The target was a peroxiredoxin from the Bacteroidota/Chlorobiota group; the sequence used may be a single domain of it.

Target sequence: MTIKTGDMIPEFSLNSFSHSDEVKKYSISDFKGKKNVLLVFFPMAFTGVCSEQNCTISDSLGDFASKDLEVLGISTDGTFVQKEFAKTKGIKYPLLSDFNREVIKKLGLVHDVFAHEQKETAKRAVVLINKEGEITYMEITENPGVQVKFDKLKEAVEALG

Starting binder sequence: LHFRSVEEAEDYVDNTLRNAEYIIDEKGDNASDEQRRKYRQIRRFRENVEERYYEGGEFHVDDLEEAFSVIASQ

Predicted structure:
Amino acid sequence: MTIKTGDMIPEFSLNSFSHSDEVKKYSISDFKGKKNVLLVFFPMAFTGVCSEQNCTISDSLGDFASKDLEVLGISTDGTFVQKEFAKTKGIKYPLLSDFNREVIKKLGLVHDVFAHEQKETAKRAVVLINKEGEITYMEITENPGVQVKFDKLKEAVEALG
Amino acid sequence: LHFRSVEEAEDYVDNTLRNAEYIIDEKGDNASDEQRRKYRQIRRFRENVEERYYEGGEFHVDDLEEAFSVIASQ
Repeated sequence: MTIKTGDMIPEFSLNSFSHSDEVKKYSISDFKGKKNVLLVFFPMAFTGVCSEQNCTISDSLGDFASKDLEVLGISTDGTFVQKEFAKTKGIKYPLLSDFNREVIKKLGLVHDVFAHEQKETAKRAVVLINKEGEITYMEITENPGVQVKFDKLKEAVEALG
Repeated sequence: LHFRSVEEAEDYVDNTLRNAEYIIDEKGDNASDEQRRKYRQIRRFRENVEERYYEGGEFHVDDLEEAFSVIASQ
């Protein structure tokens, strides 16, 4: 069952290694009552559309500062691959590894096959969650070669309370 | 690094290999001789993952990660 605007975000936890010396666990419930959350789903690190998505959102973090926004990237890449991706592309927010596909399956965001025969990767998506844990905006591109609309995402972030 | 199954280890190595392959393909003639050697090392690692998982002590990925870092560097 695919998530939609108006749903409460299901609970999940994922590991990150992109911005620390050791693996760090992030739970979506850590932000409830504290921060708005932007989840940035992408199929595969280092690929062109994925690099553009993450770099553009990372460059926009200053624009989001007044909104108490936590930005988290999610892909099925291993944590070390994500660390190198963040380092190489200058991505400033944590990347969380859904290596076992548990979160993308729970949320209905599975893409069957992606570049270089990667199976069951994340669909390209952005999911905006308010401090109450409610999804207030989302865009899923069913064709992974199609980029999310950054202007629409920015409008949705500006509309947060 | 400990994997719960050989399939998990294979998936980890395969993800690393597929990312490495993409990077090498994008670099084309700009890939260094060392980067090409490290890519071949990752391919060999992938070919031998099952044997490495079941043979000897711990399944170590340090060589895989070091090779990938060289490929991902400028």

Both the interfaces and the judgements of binding below are computational: models generated the complexes, and the effect of each replacement was predicted from them, not measured.

## Candidate 1: positions 15, 16 and 37

Three replacements were made in the starting binder: aspartic acid in place of Asn15, isoleucine in place of Thr16 and glutamine in place of Arg37. Asn15, on the first helix, hydrogen-bonded to target Asp77 and to the backbone of target Gly78. Thr16, beside it, only grazed target Val81. Arg37, on the second helix, had no steady contact with the target.

The triple variant showed much improved predicted binding to the target, and all three replacements were carried forward in the new parent. Ile16 now lay against target Phe80, a plausible gain from swapping a small polar side chain for a greasy one. Asp15 kept the bond to the Gly78 backbone and touched target Val81 and Phe99, although its negative charge sat near that of target Asp77. Gln37 still touched nothing steadily. The replacements came together, so their shares cannot be separated.

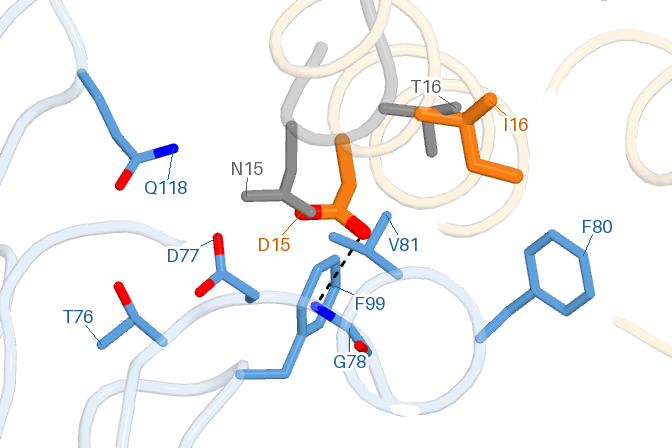
Asp15 and Ile16 in place of Asn15 and Thr16, near target Asp77, Gly78, Phe80 and Phe99, with the old side chains in gray, the new ones in orange and the target's residues in blue. Throughout, dashed lines are the polar contacts of just the one model drawn; the text goes by what most predictions agree on, which may be fewer bonds.

## Candidate 2: positions 11, 12 and 16

This candidate carried phenylalanine in place of Asp11, isoleucine in place of Tyr12 and tryptophan in place of Ile16, all on the first helix. In the parent, Asp11 rested against target Phe99, Tyr12 made light contact with target Phe80 and Phe99, and Ile16 packed against Phe80.

If these three are introduced together, the predicted verdict for binding is a large impairment. The parent was kept. The model could not place the altered interface with confidence, so there were no new contacts to read. One possible reason is bulk: tryptophan is much larger than the isoleucine it replaced. The trial does not show which replacement did the harm.

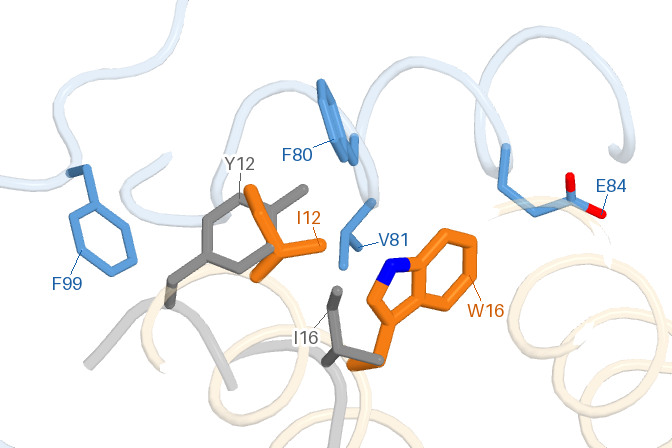
Trp16 and Ile12 in place of Ile16 and Tyr12, near target Phe80, Val81, Glu84 and Phe99.

## Candidate 3: positions 11, 18 and 22

Here asparagine stood in place of Asp11, glutamine in place of Arg18 and leucine in place of Tyr22. Asp11 touched target Phe99. Arg18 made only slight contact with target Met44, His116 and Gln118. Tyr22, further along the first helix, lay across target Met44, Phe46, Thr47 and His116.

Introducing the trio into the binder lowered its predicted affinity for the target, and the parent stayed in place. Most contacts survived: Asn11 still met Phe99, Leu22 reached the same four residues as the tyrosine, and Gln18 gained a hydrogen bond to target Gln118. Leucine lacks tyrosine's aromatic ring and hydroxyl, which may have mattered, but the contacts themselves do not account for the loss.

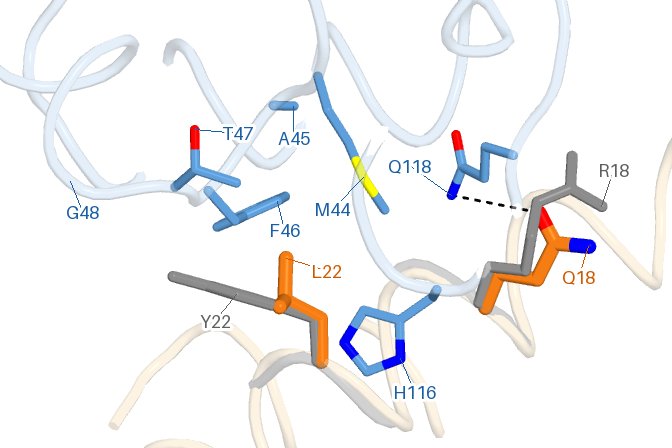
Leu22 and Gln18 in place of Tyr22 and Arg18, near target Met44, Phe46, Thr47, His116 and Gln118.

## Candidate 4: position 72

A single replacement was tried on the third helix: methionine in place of Ala72. The alanine sat against target Phe46, and its backbone hydrogen-bonded to target Thr88.

Binder with methionine at 72: a far weaker hit than the parent, by prediction. The parent was unchanged. Met72 still touched Phe46, but the backbone bond to Thr88 was no longer seen, and the binder's own Asn19 and Tyr22 lost their contacts with Phe46. The longer side chain probably crowded a place that suited a small one.

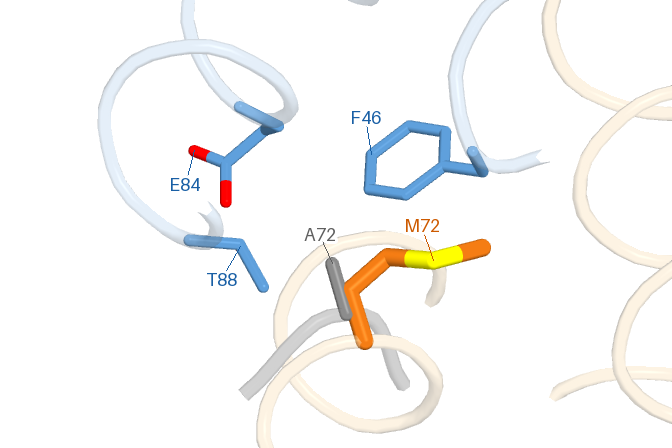
Met72 in place of Ala72, near target Phe46, Glu84 and Thr88.

## Candidate 5: positions 19, 65 and 68

Isoleucine was placed in place of Asn19, tyrosine in place of Glu65 and leucine in place of Phe68. Asn19, on the first helix, contacted target Phe46 and Val81. On the third helix, Glu65 lay against target Phe80, while Phe68 reached target Phe46, Phe80, Val81 and Glu84.

Curator note: with these three in place, the binder plausibly binds the target worse, according to the prediction. The parent was retained. Ile19 added contact with target Met44, and Tyr65 with Glu84, yet Leu68 kept only Val81 and Glu84. The loss of the phenylalanine ring's contacts with Phe46 and Phe80 is a reasonable suspect, though not an isolated one.

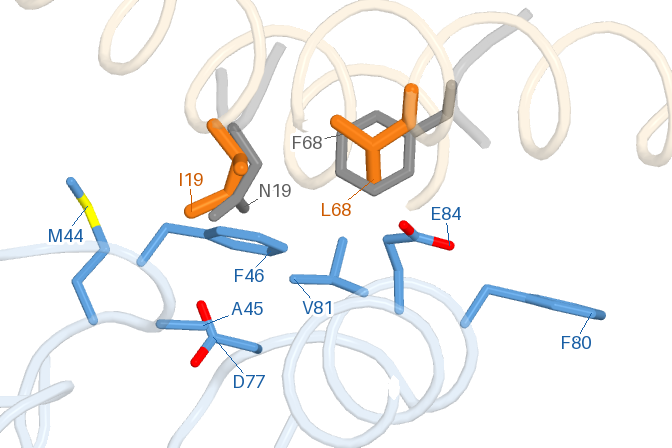
Ile19 and Leu68 in place of Asn19 and Phe68, near target Met44, Phe46, Phe80, Val81 and Glu84.

## Candidate 6: position 72

Position 72 was revisited with tyrosine in place of Ala72. As before, the parent's alanine touched target Phe46 and its backbone bonded to target Thr88.

The tyrosine variant showed much reduced predicted binding to the target, and Ala72 stayed in the parent. No trustworthy placement emerged for the new side chain. Tyrosine is far bulkier than alanine, so crowding is again the likeliest explanation, in line with the result for methionine.

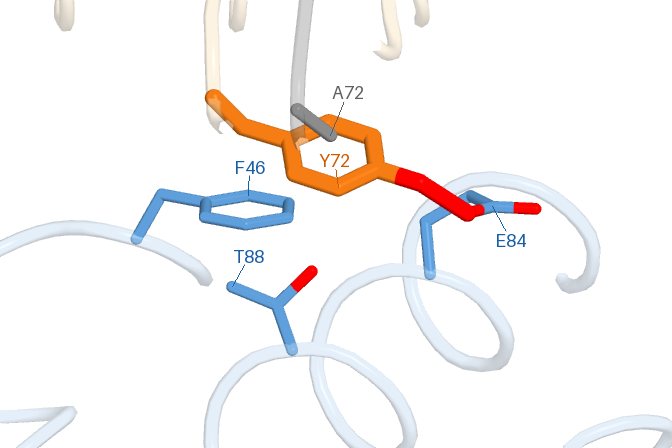
Tyr72 in place of Ala72, near target Phe46, Glu84 and Thr88.

## Candidate 7: positions 15, 19 and 68

The replacements were tyrosine in place of Asp15, phenylalanine in place of Asn19 and lysine in place of Phe68. Asp15 hydrogen-bonded to the backbone of target Gly78 and touched Asp77, Val81 and Phe99. Asn19 met target Phe46 and Val81, and Phe68 packed among Phe46, Phe80, Val81 and Glu84.

If all three are introduced, the predicted verdict for binding is a severe impairment. The parent was kept. The model gave no reliable arrangement for the changed residues. Lysine puts a positive charge where an aromatic ring had met mostly greasy target residues, a likely contributor, but the other two replacements may have hurt as well.

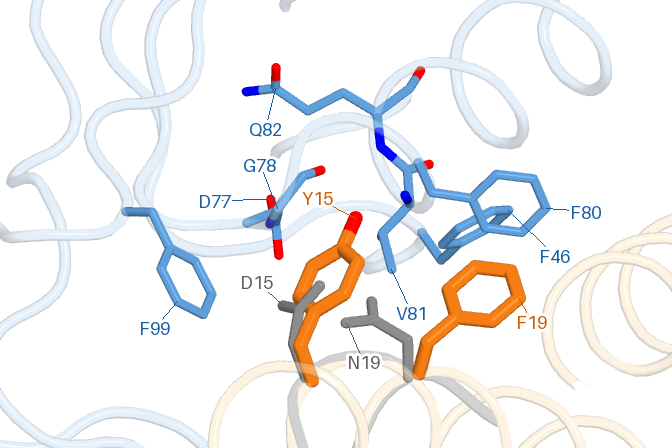
Tyr15 and Phe19 in place of Asp15 and Asn19, laid onto the earlier design's pose, near target Phe46, Asp77, Gly78, Val81 and Phe99.

## Candidate 8: positions 12, 19 and 21

This time leucine stood in place of Tyr12, aspartic acid in place of Asn19 and alanine in place of Glu21. Tyr12 and Glu21 were both marginal, the first brushing target Phe80 and Phe99, the second target His116. Asn19 had firmer contact, with target Phe46 and Val81.

Introducing this set into the binder greatly lowered its predicted affinity for the target; nothing was carried forward. The new interface could not be modelled confidently. Asp19 would bring a negative charge to the neighborhood of target Asp77, which may be unfavorable, but the grouped trial cannot assign the blame.

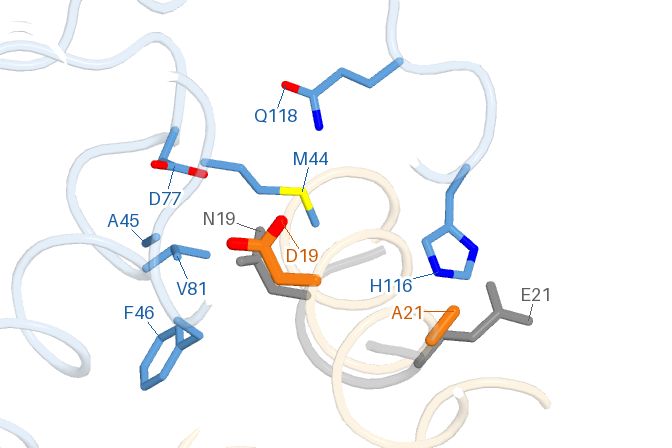
Asp19 and Ala21 in place of Asn19 and Glu21, near target Met44, Phe46, Asp77, Val81 and His116.

## Candidate 9: positions 16, 18 and 22

Lysine was put in place of Ile16, threonine in place of Arg18 and glutamine in place of Tyr22. Ile16 packed against target Phe80, Arg18 made slight contact with Met44, His116 and Gln118, and Tyr22 covered Met44, Phe46, Thr47 and His116.

Binder with these three replacements: a much weaker hit than the parent, as predicted. The parent stood. Its successor's side chains had no dependable position in the model. Two of the changes exchanged largely hydrophobic side chains for a charged and a polar one, a poor match for Phe80 and Phe46, and that may explain the drop.

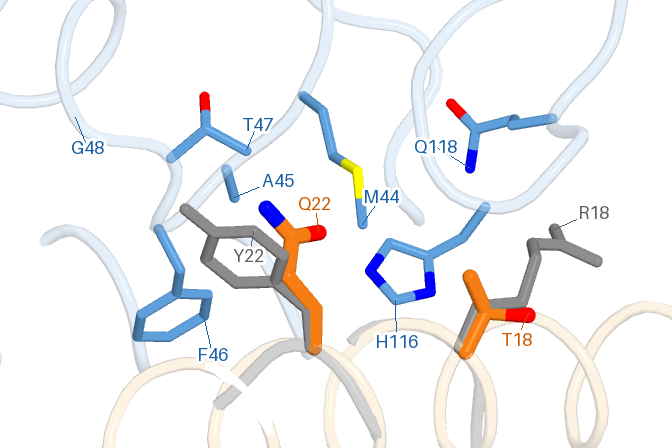
Gln22 and Thr18 in place of Tyr22 and Arg18, laid onto the earlier design's pose, near target Met44, Phe46, Thr47, His116 and Gln118.

## Candidate 10: position 65

One replacement was made on the third helix: valine in place of Glu65. The glutamic acid lay against target Phe80.

Curator note: with valine at 65, the binder plausibly binds the target far worse, on the model's evidence. Glu65 was retained. Val65 still rested on Phe80, so the listed contact was preserved and does not explain the result. Valine is shorter and uncharged, but which of those differences mattered, if either, remains open.

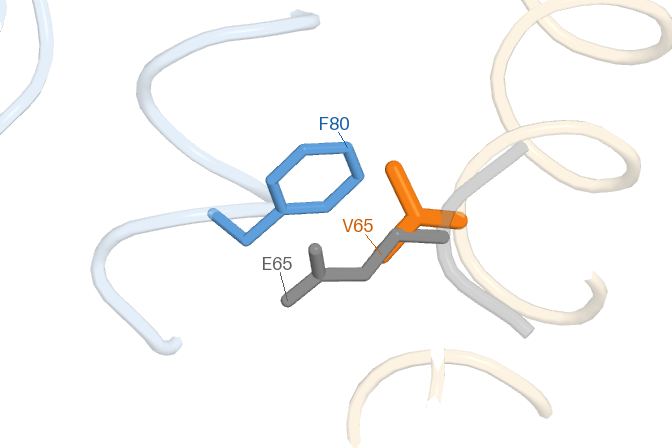
Val65 in place of Glu65, near target Phe80.

## Candidate 11: positions 11, 25 and 68

Proline replaced Asp11, serine replaced Asp25 and methionine replaced Phe68. Asp11 touched target Phe99. Asp25, near the end of the first helix's contact surface, lay against target His116. Phe68 sat among target Phe46, Phe80, Val81 and Glu84.

The variant showed reduced predicted binding to the target, and the parent was left as it was. Pro11 still met Phe99, but Ser25 had no steady contact, and Met68 kept Phe46 and Phe80 while losing Val81 and Glu84. The thinner contact at 68 may have contributed, alongside the loss at 25.

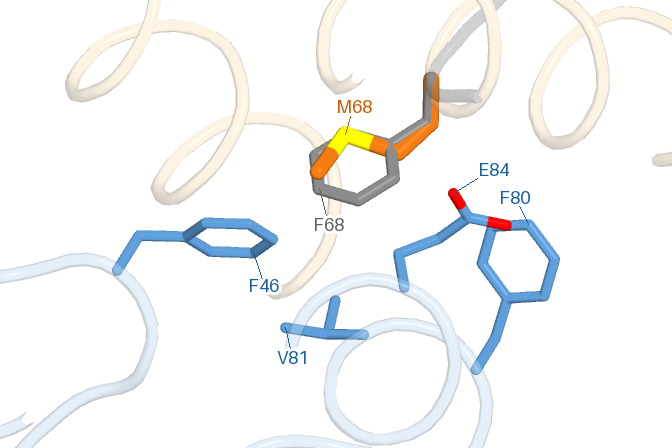
Met68 in place of Phe68, near target Phe46, Phe80, Val81 and Glu84.

## Candidate 12: positions 11, 15 and 22

Glutamic acid stood in place of Asp11, serine in place of Asp15 and aspartic acid in place of Tyr22. Asp11 touched target Phe99; Asp15 held the backbone of target Gly78 and contacted Asp77, Val81 and Phe99; Tyr22 lay over Met44, Phe46, Thr47 and His116.

If this trio is introduced, the predicted verdict for binding is a marked impairment. The parent was kept, and no confident placement was available for the new residues. The swap at 22 exchanged an aromatic ring for a small negative charge beside Met44 and Phe46, a probable cost, though it was not tested alone.

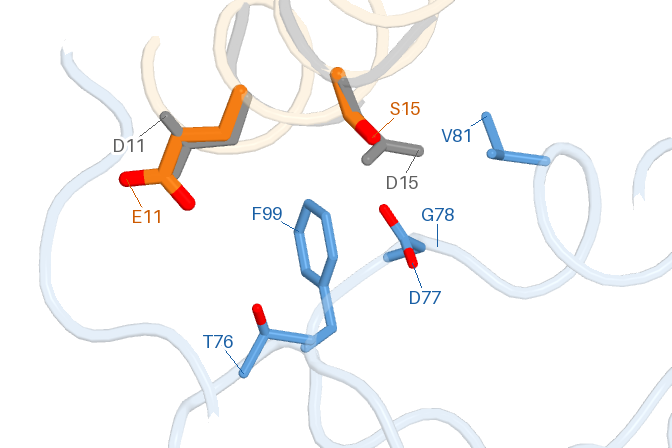
Ser15 and Glu11 in place of Asp15 and Asp11, laid onto the earlier design's pose, near target Asp77, Gly78, Val81 and Phe99.

## Candidate 13: position 19

Position 19 was now changed alone, with glutamine in place of Asn19. The asparagine touched target Phe46 and Val81.

Introducing glutamine into the binder sharply lowered its predicted affinity for the target, so Asn19 remained. At first sight the new side chain did well: it kept both contacts, added target Met44 and hydrogen-bonded to the backbone of target Ala45. Elsewhere, however, the binder's Asp15 lost contact with target Asp77 and Val81, and Phe68 lost Val81. The longer side chain may have disturbed its neighbors.

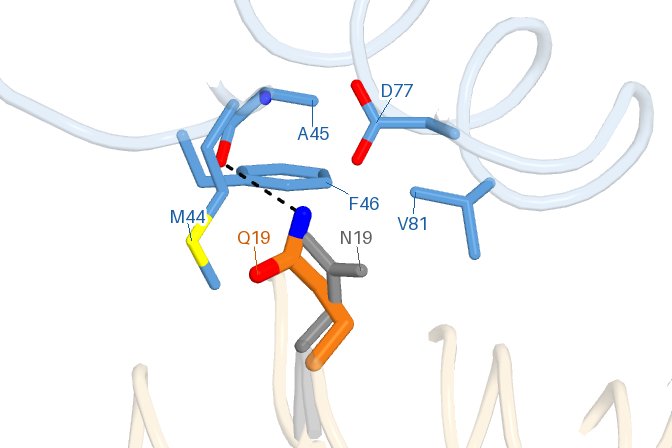
Gln19 in place of Asn19, near target Met44, Ala45, Phe46, Asp77 and Val81.

## Candidate 14: position 19

The next replacement at the same site was aspartic acid in place of Asn19, this time without companions. The parent's contacts there were again target Phe46 and Val81.

Binder with aspartic acid at 19: a far weaker hit than the parent, by prediction. Asn19 was kept. The model found no confident position for Asp19. The two side chains are nearly the same size, so the added negative charge, close to target Asp77, is the likely problem. This showed that the replacement was harmful on its own, as it could not be shown to be in candidate 8.

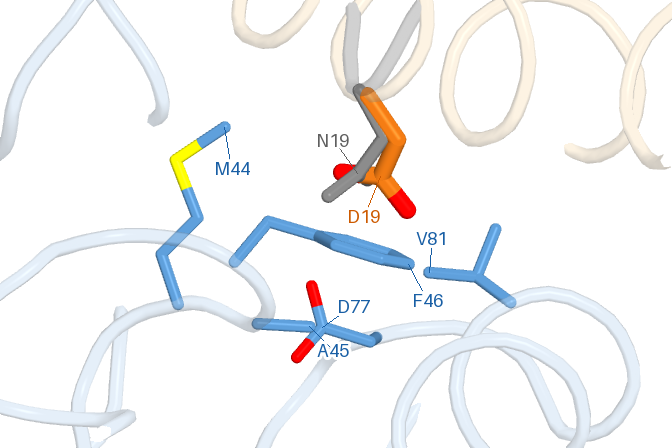
Asp19 in place of Asn19, laid onto the earlier design's pose, near target Met44, Phe46, Asp77 and Val81.

## Candidate 15: position 19

Histidine was then tried in place of Asn19, again as the only change, with the same starting contacts to target Phe46 and Val81.

Curator note: with histidine at 19, the binder plausibly binds the target much better, according to the prediction. His19 was carried forward, and this candidate became the parent. The histidine hydrogen-bonded to target Asp77 and packed against Met44, Ala45, Asp77 and Val81. Its ring probably offers both a polar partner for the aspartate and a flat surface for the greasy residues. Asp15 lost its packing on Asp77 and Val81, as it had with Gln19, so that loss alone does not decide the outcome.

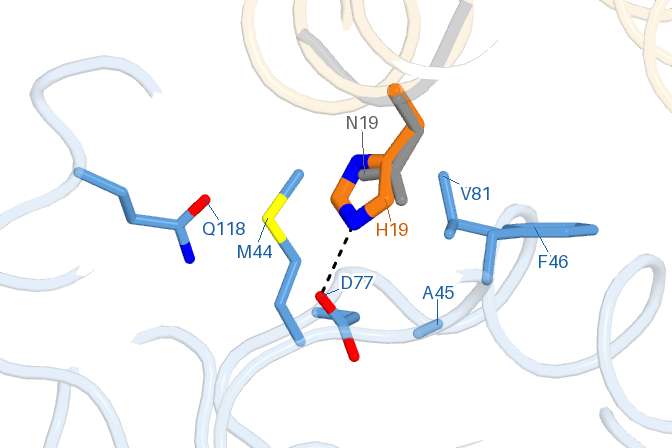
His19 in place of Asn19, near target Met44, Ala45, Asp77, Val81 and Gln118.

## Candidate 16: position 68

Isoleucine was introduced alone in place of Phe68. The phenylalanine packed against target Phe46, Phe80, Val81 and Glu84.

The isoleucine variant showed much reduced predicted binding to the target, and Phe68 stayed. Ile68 touched only Glu84. There were gains elsewhere: the binder's Leu1 reached Phe80, and Tyr12 hydrogen-bonded to target Thr79 and to the Phe80 backbone. These did not make up the difference, probably because the smaller, non-aromatic side chain left the patch around Phe46 and Phe80 poorly covered.

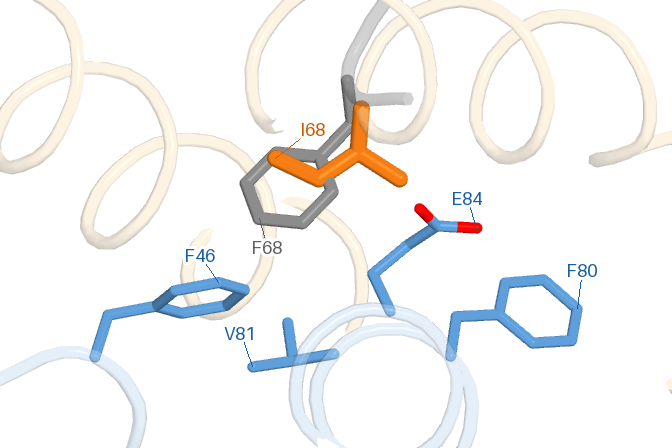
Ile68 in place of Phe68, near target Phe46, Phe80, Val81 and Glu84.

## Candidate 17: positions 25, 68 and 72

Leucine was placed in place of Asp25, methionine in place of Phe68 and proline in place of Ala72. In the current parent Asp25 had no steady contact with the target, Phe68 kept its four partners, and Ala72 rested against target Phe46.

If the three are introduced, the predicted verdict for binding is a heavy impairment. The parent was unchanged, and the model gave no firm placement for the new residues. Proline commonly disrupts helices, and position 72 lies on one, so it is a natural suspect; the methionine may also have cost contact.

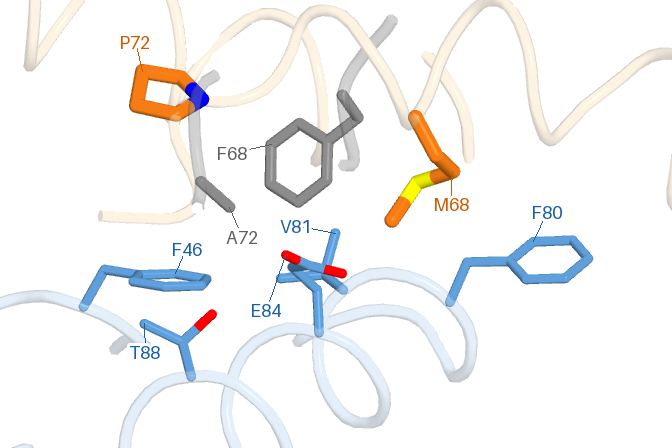
Met68 and Pro72 in place of Phe68 and Ala72, near target Phe46, Phe80, Val81, Glu84 and Thr88.

## Candidate 18: positions 15, 23 and 65

Asparagine stood in place of Asp15, leucine in place of Ile23 and leucine in place of Glu65. Asp15 hydrogen-bonded to the backbone of target Gly78 and touched Phe99, with its charge near Asp77. Ile23 lay on target Phe46, and Glu65 on target Phe80.

Introducing these replacements into the binder greatly lowered its predicted affinity for the target, and none was kept. Yet Asn15 retained the Gly78 bond and the Phe99 contact, Leu23 still met Phe46, and Leu65 still met Phe80. The contacts leave the size of the drop unexplained.

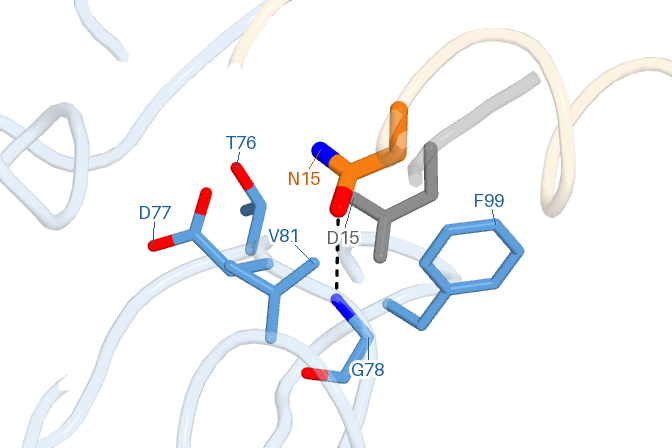
Asn15 in place of Asp15, near target Asp77, Gly78, Val81 and Phe99.

## Where the design ended

The best design was candidate 15, which differed from the starting binder by Asp15, Ile16, His19 and Gln37. It was predicted to bind far better than the start, and its interface was modelled with confidence.

Final binder sequence: LHFRSVEEAEDYVDDILRHAEYIIDEKGDNASDEQRQKYRQIRRFRENVEERYYEGGEFHVDDLEEAFSVIASQ

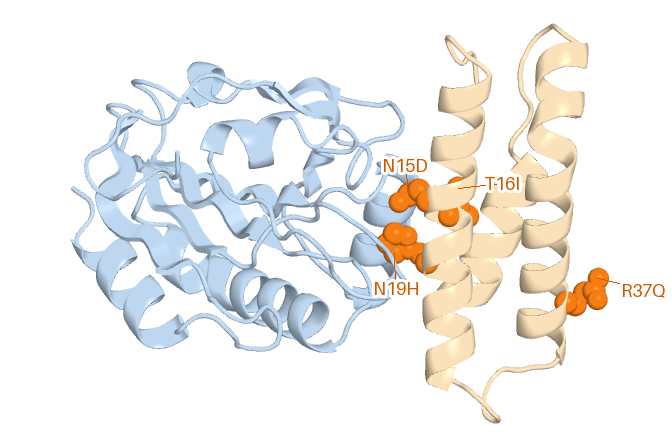
The whole final complex, with the target in pale blue, the binder in pale orange and the side chains that differ from the start as orange spheres.

## What this target wants from a binder

The predictions favor two binder helices, the first and third, laid over a largely greasy patch of the target built around Phe46, Phe80 and Val81, with Asp77 and Gly78 at its polar edge.

Position 19 gave the clearest lesson. Histidine, which can both bond to Asp77 and pack, was favored, while aspartic acid and glutamine each failed alone. Isoleucine and phenylalanine appeared only in losing groups.

Position 68 favors phenylalanine. Isoleucine alone was much worse, and leucine, methionine and lysine all sat in weaker groups. Position 72 favors alanine: methionine and tyrosine were each too much there, and proline fared badly in company. At position 65, glutamic acid is best kept, since valine alone was costly even though it still touched Phe80.

Other lessons are softer because the replacements came in groups. Tyrosine at 22 looks worth keeping over Met44, Phe46 and Thr47, with leucine, glutamine and aspartic acid all found in losing sets. Isoleucine at 16 suits Phe80, and tryptophan or lysine there is doubtful. Aspartic acid at 15 arrived with a gain and its replacements with losses, despite its closeness to Asp77; its bond to the Gly78 backbone may help, but asparagine makes that bond too.

Broadly, the predictions advise against adding negative charge at 19, bulk at 72, or anything smaller than phenylalanine at 68. They also warn that keeping a contact is not the same as keeping the predicted binding.